Interviewer: The target is the TerB family tellurite resistance protein from Alistipes indistinctus.

Target sequence: MLKLFTKSTRNQNSEVDQFYSQFSEEQKAAIICNLFVMMAADGNLHGNEKNLLNSICDSFSMPLEDIAVTKLARKGAEYASTILNDMELSQKEWYIMLLYSMIYADGHADEEEIDLLIHLAEQIGVSQEQCAKIIEKSISIMNQFIK

Starting binder: MEELREKIRREFREKGRKLREAFRSGEISPEEYRKARRKLRLGYMSFLGALAIAEAWPDDGPWKELALAILERFEE

Computed backbone of the complex, before any changes:
Amino acid sequence: MLKLFTKSTRNQNSEVDQFYSQFSEEQKAAIICNLFVMMAADGNLHGNEKNLLNSICDSFSMPLEDIAVTKLARKGAEYASTILNDMELSQKEWYIMLLYSMIYADGHADEEEIDLLIHLAEQIGVSQEQCAKIIEKSISIMNQFIK
Amino acid sequence: MEELREKIRREFREKGRKLREAFRSGEISPEEYRKARRKLRLGYMSFLGALAIAEAWPDDGPWKELALAILERFEE
């Protein structure tokens, strides 16, 4: 009886909690900062972008107005990206997919927005070729669920 | 906010012109030009976008505060 309670609930929640807890506080702030910058650059203030960013803030237990976030916003997205260069490859892939989701929130991602995403990916050591593969993966996943 | 928007457009138009001249004169390589253009585009779009966010929020709140933090970089 105890094994059923421990096994079914604990392992799944623990793995999700561990993923978000592996980011440093400075990395969390840099991710939030660059998501906001990408939302601003897109120019669309749809509820979907706000909801996505709020969801990330909640997952990190870090409010958007945290001083670490605003400090990085004053330094710029390129500086914030230097903090993210130390992430594991899977974390970098997750981050790039998240940035793409911010761009695609209204159902469109134009070439200028993709170019900005490539720029940010290169700043964390993800080549344009690797970034393109991650974007293709994101599009494939979204197409399965949008239709 | 119209005065700041026009100032942003004017400064980035001038920066774009100087970048194109440097490329056409051979002062910078094609790869240097492409990288500099990406950086310039990020700045331009993010400043105009931050201004639009600041205009859309009448209250002092976290969205406006963060947009204003971005805009502080423009004068540097």

All structures and outcomes here are computed predictions, not measurements.

Is the binder's Met45Tyr+Ile53Val variant predicted to bind more tightly than the start?

Designer: Yes, far more tightly, and it becomes the parent sequence. The start has no reliable placement on the target. Now, in the binder's second helix, Tyr45 rests against target Ala41 and hydrogen-bonds to Glu112, while Val53 meets the target's hydrophobic Phe36 and Leu45. Tyrosine offers both a ring for packing and a hydroxyl, though either edit could drive the gain.

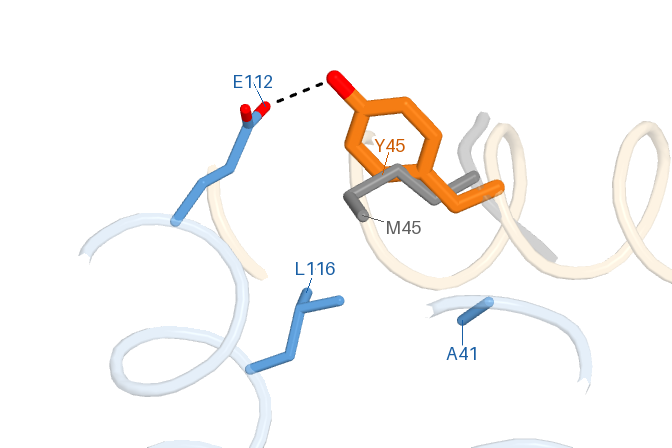
Met45Tyr beside target Ala41, Glu112 and Leu116, with the old side chain gray, the new one orange and target residues blue. Each close-up shows one of several predicted models, with close polar atoms joined by dashes; the text follows the consensus of the predictions, so the two can differ.

Interviewer: Does Leu66Ala enhance affinity over this parent sequence?

Designer: No, predicted affinity falls sharply. Leu66, in the third helix, lies against target Phe36, Leu64, Val69 and Thr70. Alanine is probably too short to cover that largely nonpolar patch, and the variant has no dependable binding position.

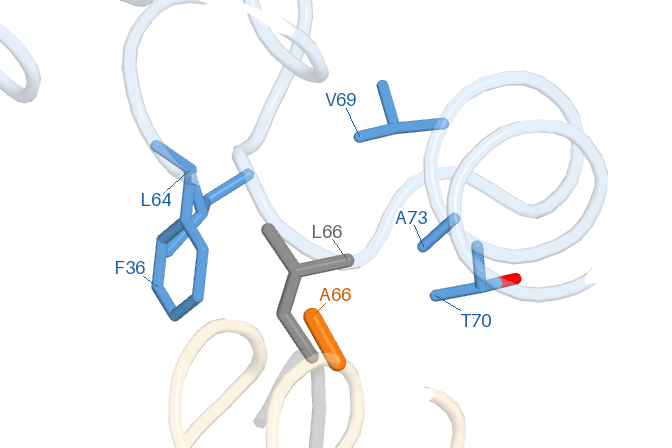
Leu66Ala laid onto the earlier pose, near target Phe36, Leu64, Val69 and Thr70.

Interviewer: How would Trp57Asp+Trp63Phe change the interaction?

Designer: It is expected to weaken it. The binder's loop residue Trp57 touches target Leu45 and Lys50, whereas aspartate finds no consistent partner. Phe63 keeps tryptophan's packing against target Phe36, Met39, Lys50, Leu53, Asn54 and Leu64, but lacks the ring NH and loses the hydrogen bond to Asn54. Either loss could matter.

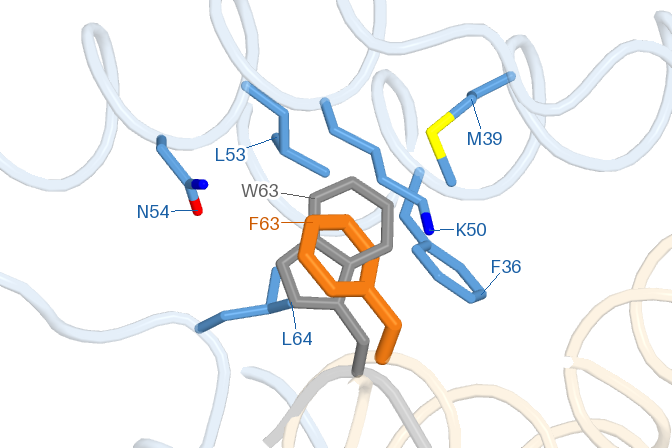
Trp63Phe among target Phe36, Met39, Lys50, Leu53, Asn54 and Leu64.

Interviewer: Does Asp60Gly+Ala69Gly bind more tightly?

Designer: No, predicted binding is far weaker, with no settled arrangement. In the parent sequence, Asp60 forms a salt bridge with target Lys50, and Ala69 touches target Arg74. Glycine removes both side chains and may also loosen the loop and third helix.

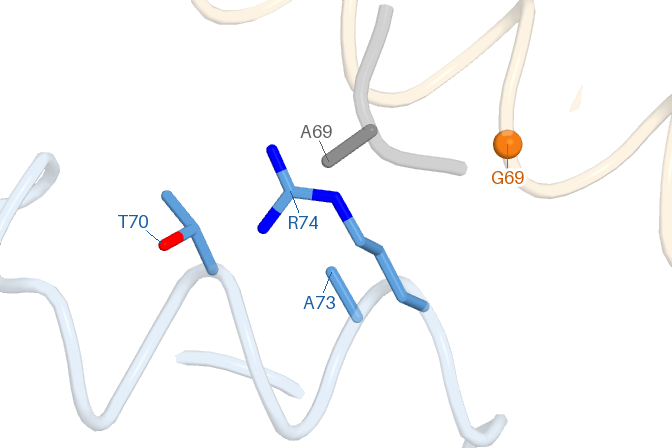
Ala69Gly laid onto the earlier pose, near target Thr70, Ala73 and Arg74.

Interviewer: Does Arg38His+Ala67Met show enhanced affinity?

Designer: No, computed affinity is greatly diminished, and the placement becomes uncertain. Arg38 pairs with the target's acidic Asp115 and Glu122, which a shorter, mostly neutral histidine would struggle to do. Ala67 only grazes target Phe36, and its replacement may contribute too.

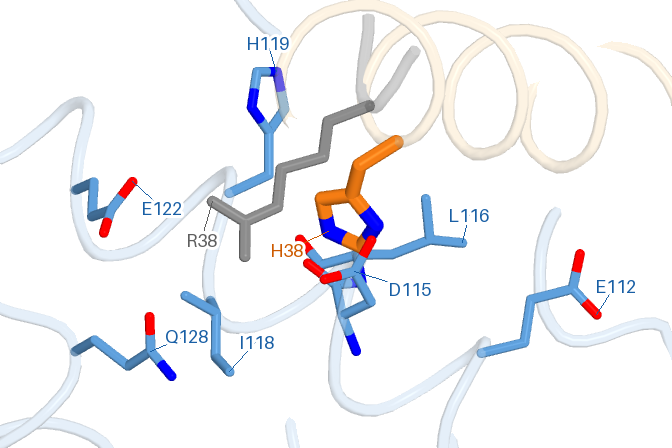
Arg38His laid onto the earlier pose, near target Asp115, His119 and Glu122.

Interviewer: What would Ala67Ile+Arg73Lys do to the interaction?

Designer: It would greatly weaken it, according to the prediction, leaving no convincing complex. Arg73 lies along target Arg74, Lys75 and Gly76. Lysine preserves the charge, so the cause may be arginine's lost shape, the added bulk at binder position 67, or both.

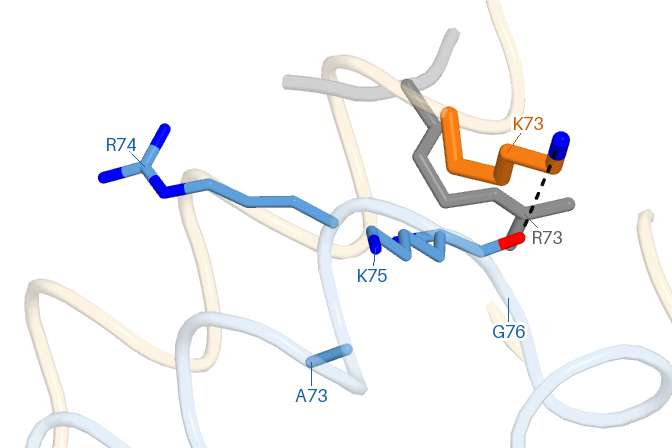
Arg73Lys beside target Arg74, Lys75 and Gly76.

Interviewer: Does Arg41Val bind more tightly than the parent sequence?

Designer: Yes, tighter binding is predicted, and the edit is kept. Arg41 forms salt bridges with target Glu112 and Asp115. Valine gives those up and nestles against Glu112 and Leu116, while binder Arg37 takes over the pairing with Glu112. The gain may come from adding nonpolar contact while a neighbor covers the charge.

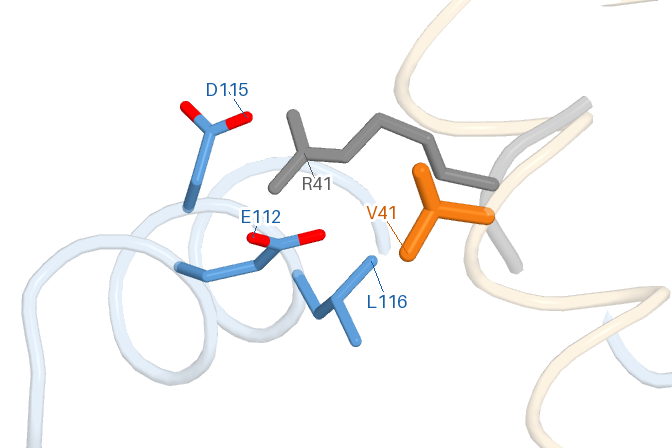
Arg41Val beside target Glu112, Asp115 and Leu116.

Interviewer: Does Trp57Leu+Trp63Tyr enhance affinity?

Designer: No, modelled affinity drops steeply, and no reliable fit remains. Leucine offers less surface than Trp57 does to target Leu45, His46 and Lys50. Tyrosine can donate a hydrogen bond, but perhaps not where Trp63 reaches target Asn54.

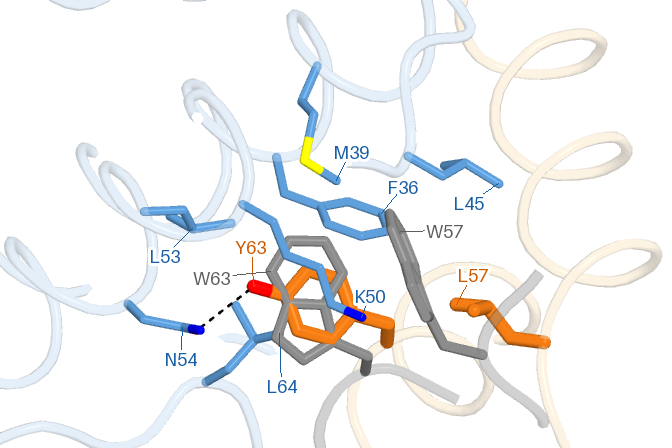
Trp57Leu+Trp63Tyr with target Phe36, Met39, Leu45, Lys50 and Asn54.

Interviewer: How would Leu66Val change the interaction?

Designer: It is predicted to weaken it greatly. Valine touches target Thr70 and Arg74, losing leucine's contacts with Phe36, Leu64 and Val69. The distant salt bridge between binder Arg37 and target Glu112 also disappears, suggesting that the whole binder shifts.

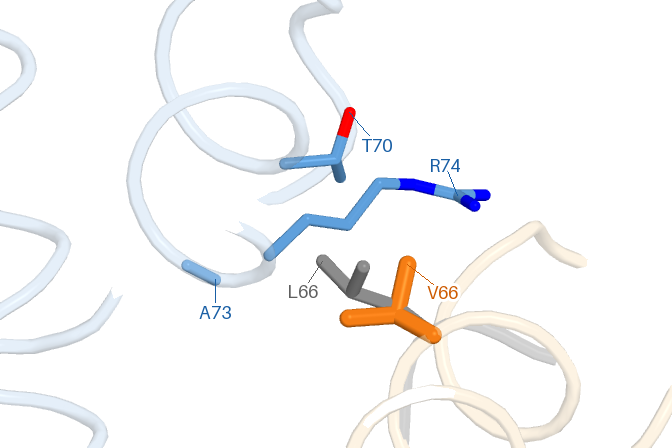
Leu66Val near target Thr70, Ala73 and Arg74, with the old binder laid onto the new pose.

Interviewer: Does Ala67Leu bind more tightly?

Designer: No, expected binding is far weaker, with no clear docking position. Alanine's faint contact with target Phe36 doesn't explain so large an effect. There may simply be no room for leucine.

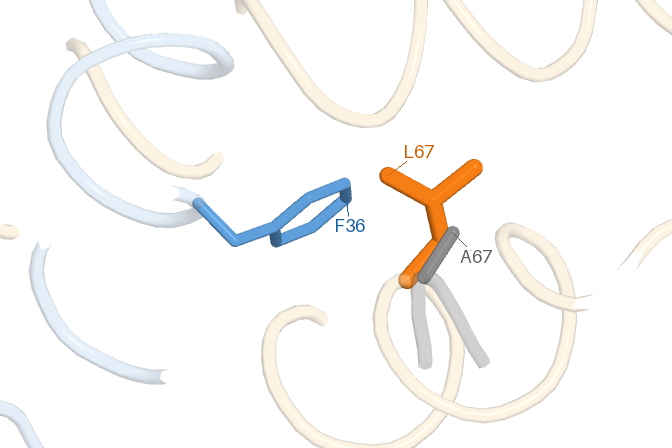
Ala67Leu beside target Phe36.

Interviewer: Does Leu42Val+Arg73Asp improve affinity?

Designer: No, predicted affinity is much lower, and the complex is poorly defined. Leu42 reaches the target's hydrophobic Val37, Leu116 and Leu120, where valine may fall short. Aspartate might seem suited to target Arg74 and Lys75, but lacks the long chain that Arg73 lays along them. The two effects can't be separated.

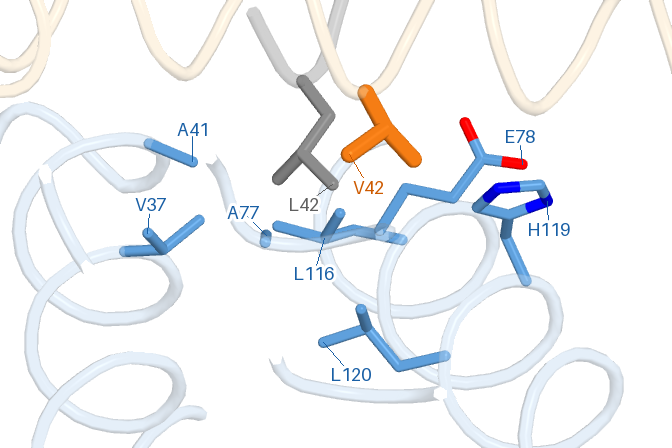
Leu42Val among target Val37, Ala77, Leu116 and Leu120.

Interviewer: How would Ile70Trp affect the interaction?

Designer: The modelled interaction is far weaker. Isoleucine touches target Phe36, and tryptophan extends that contact to Cys33, Val37, Ala73, Gly76 and Ala77. However, binder Arg38 loses its salt bridge with target Asp115, so accommodating the large ring may disturb the fit elsewhere.

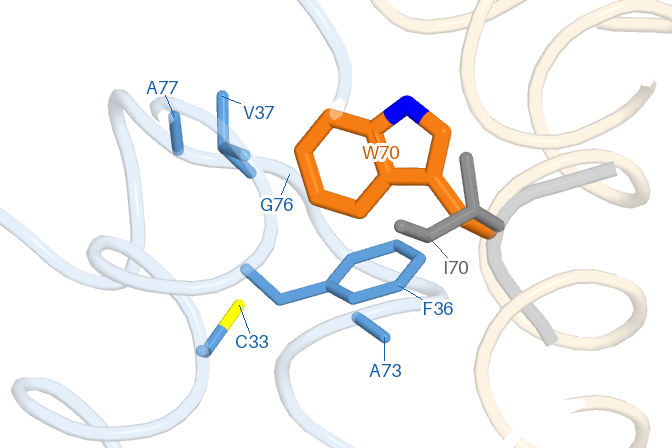
Ile70Trp among target Cys33, Phe36, Val37, Ala73, Gly76 and Ala77.

Interviewer: Does Gly49Trp+Leu66Gln bind more tightly?

Designer: No, computed binding is much weaker, without a trustworthy placement. Gly49 just brushes target Ala40 and Leu45, where tryptophan may collide. Glutamine meanwhile brings a polar amide to the nonpolar patch around target Phe36 and Leu64. Either could be responsible.

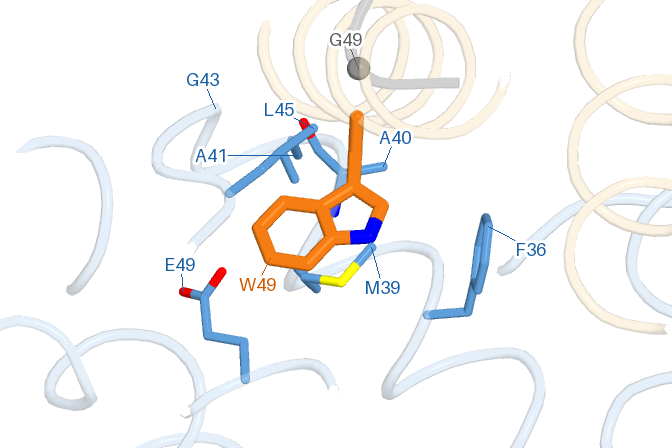
Gly49Trp laid onto the earlier pose, near target Phe36, Ala40 and Leu45.

Interviewer: Does Glu72Gln+Arg73His show enhanced affinity?

Designer: No, predicted affinity is greatly reduced, and the binder's position is unresolved. Glutamine lacks the charge behind Glu72's salt bridge with target Arg74. Histidine may also fail to span target Arg74 through Gly76 as Arg73 does.

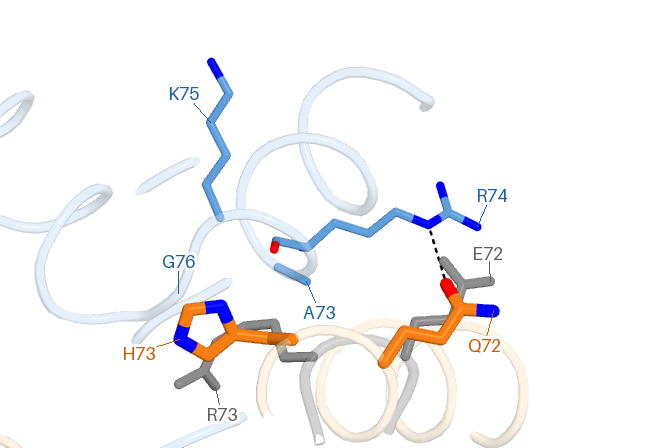
Glu72Gln+Arg73His beside target Arg74, Lys75 and Gly76.

Interviewer: How would Leu48Arg+Leu66Val change the interaction?

Designer: It is predicted to strengthen it, and both edits join the parent sequence. Leu48 has no lasting target contact, but arginine hydrogen-bonds to the backbone of target Ala41. Val66 here retains target Phe36 and Leu64, while binder Leu42 trades target Val37 for Ala77 and Glu78. Since Leu66Val alone fares badly, Arg48 makes the difference, perhaps by anchoring a position that suits valine. That doesn't show that valine beats leucine.

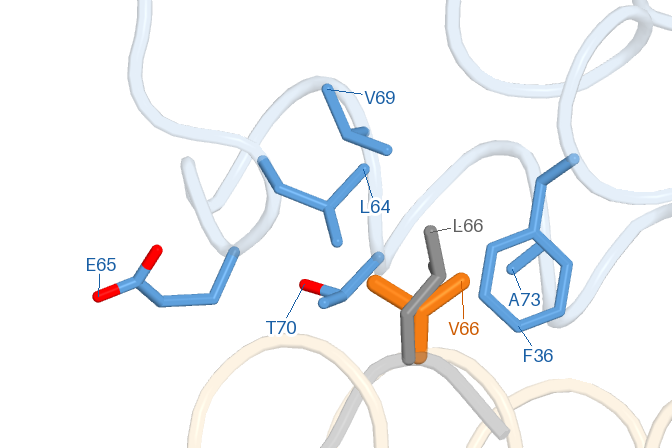
Leu66Val near target Phe36, Leu64, Val69 and Thr70.

Interviewer: Does Ala67Ile bind more tightly than this new parent sequence?

Designer: No, modelled binding is far weaker, with no credible arrangement. Ala67 still only skims target Phe36, yet every variant that enlarges it fares badly, which suggests a tight space.

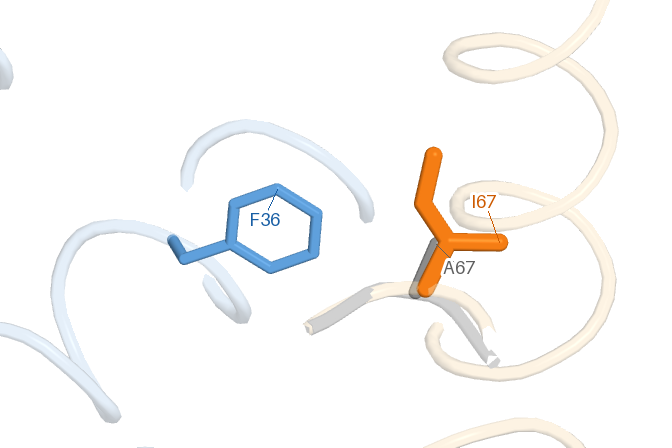
Ala67Ile beside target Phe36.

Interviewer: Does Arg48Lys enhance affinity?

Designer: No, predicted affinity is diminished. Lysine keeps the positive charge but loses the hydrogen bond to the backbone of target Ala41 and finds no regular partner. Arginine's reach and guanidinium group probably matter more than charge alone.

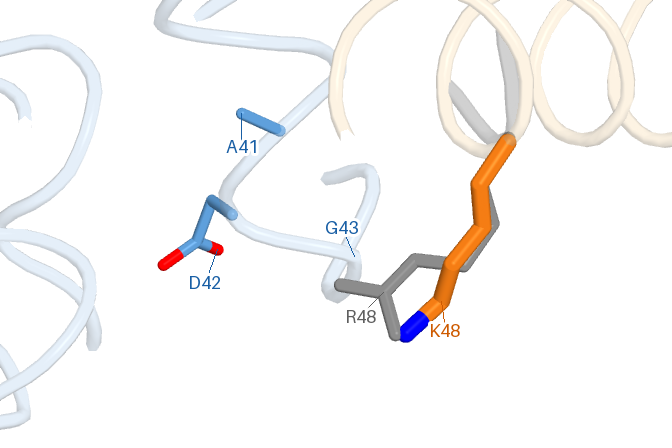
Arg48Lys near target Ala41, Asp42 and Gly43.

Interviewer: Which design is best overall?

Designer: The one carrying Arg41Val+Met45Tyr+Leu48Arg+Ile53Val+Leu66Val. It is predicted to bind far better than the start, with a confidently modelled interface.

Final binder: MEELREKIRREFREKGRKLREAFRSGEISPEEYRKARRKLVLGYYSFRGALAVAEAWPDDGPWKEVALAILERFEE

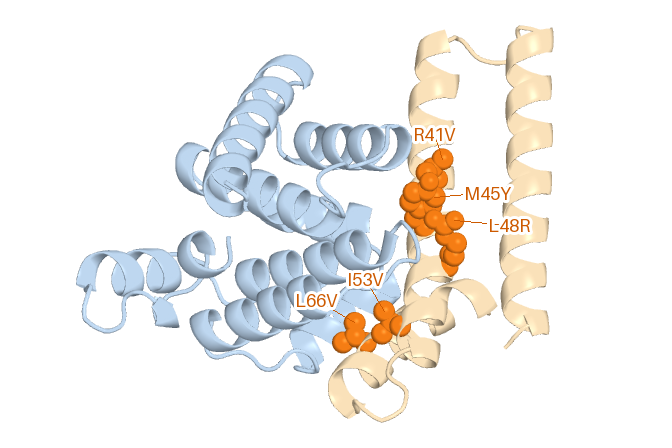
The final complex, with the target pale blue, the binder pale orange and side chains that differ from the start as orange spheres.

Interviewer: What does this target want from a binder?

Designer: The predictions favor closely fitted hydrophobic side chains around target Phe36, Leu45 and Leu64, supplied by binder Val53, Trp57, Trp63, Val66 and Ile70. Trp63 also hydrogen-bonds to target Asn54. Along the second helix, they favor Leu42 and Tyr45 against target Leu116, with the tyrosine bonding to Glu112. They also prefer valine to arginine at binder position 41, and arginine at 48 to reach the target's backbone.

Complementary charges surround this packing: binder Arg38 with target Asp115 and Glu122, binder Asp60 with target Lys50, and binder Glu72 with target Arg74, where binder Arg73 also rests. These residues and the tryptophans look worth keeping, though the evidence comes from paired edits.

The predictions argue against enlarging binder Ala67, placing tryptophan at 70, substituting lysine at 48, or shortening Leu66 without support from Arg48. Bulk at Gly49 is also suspect, though less certainly.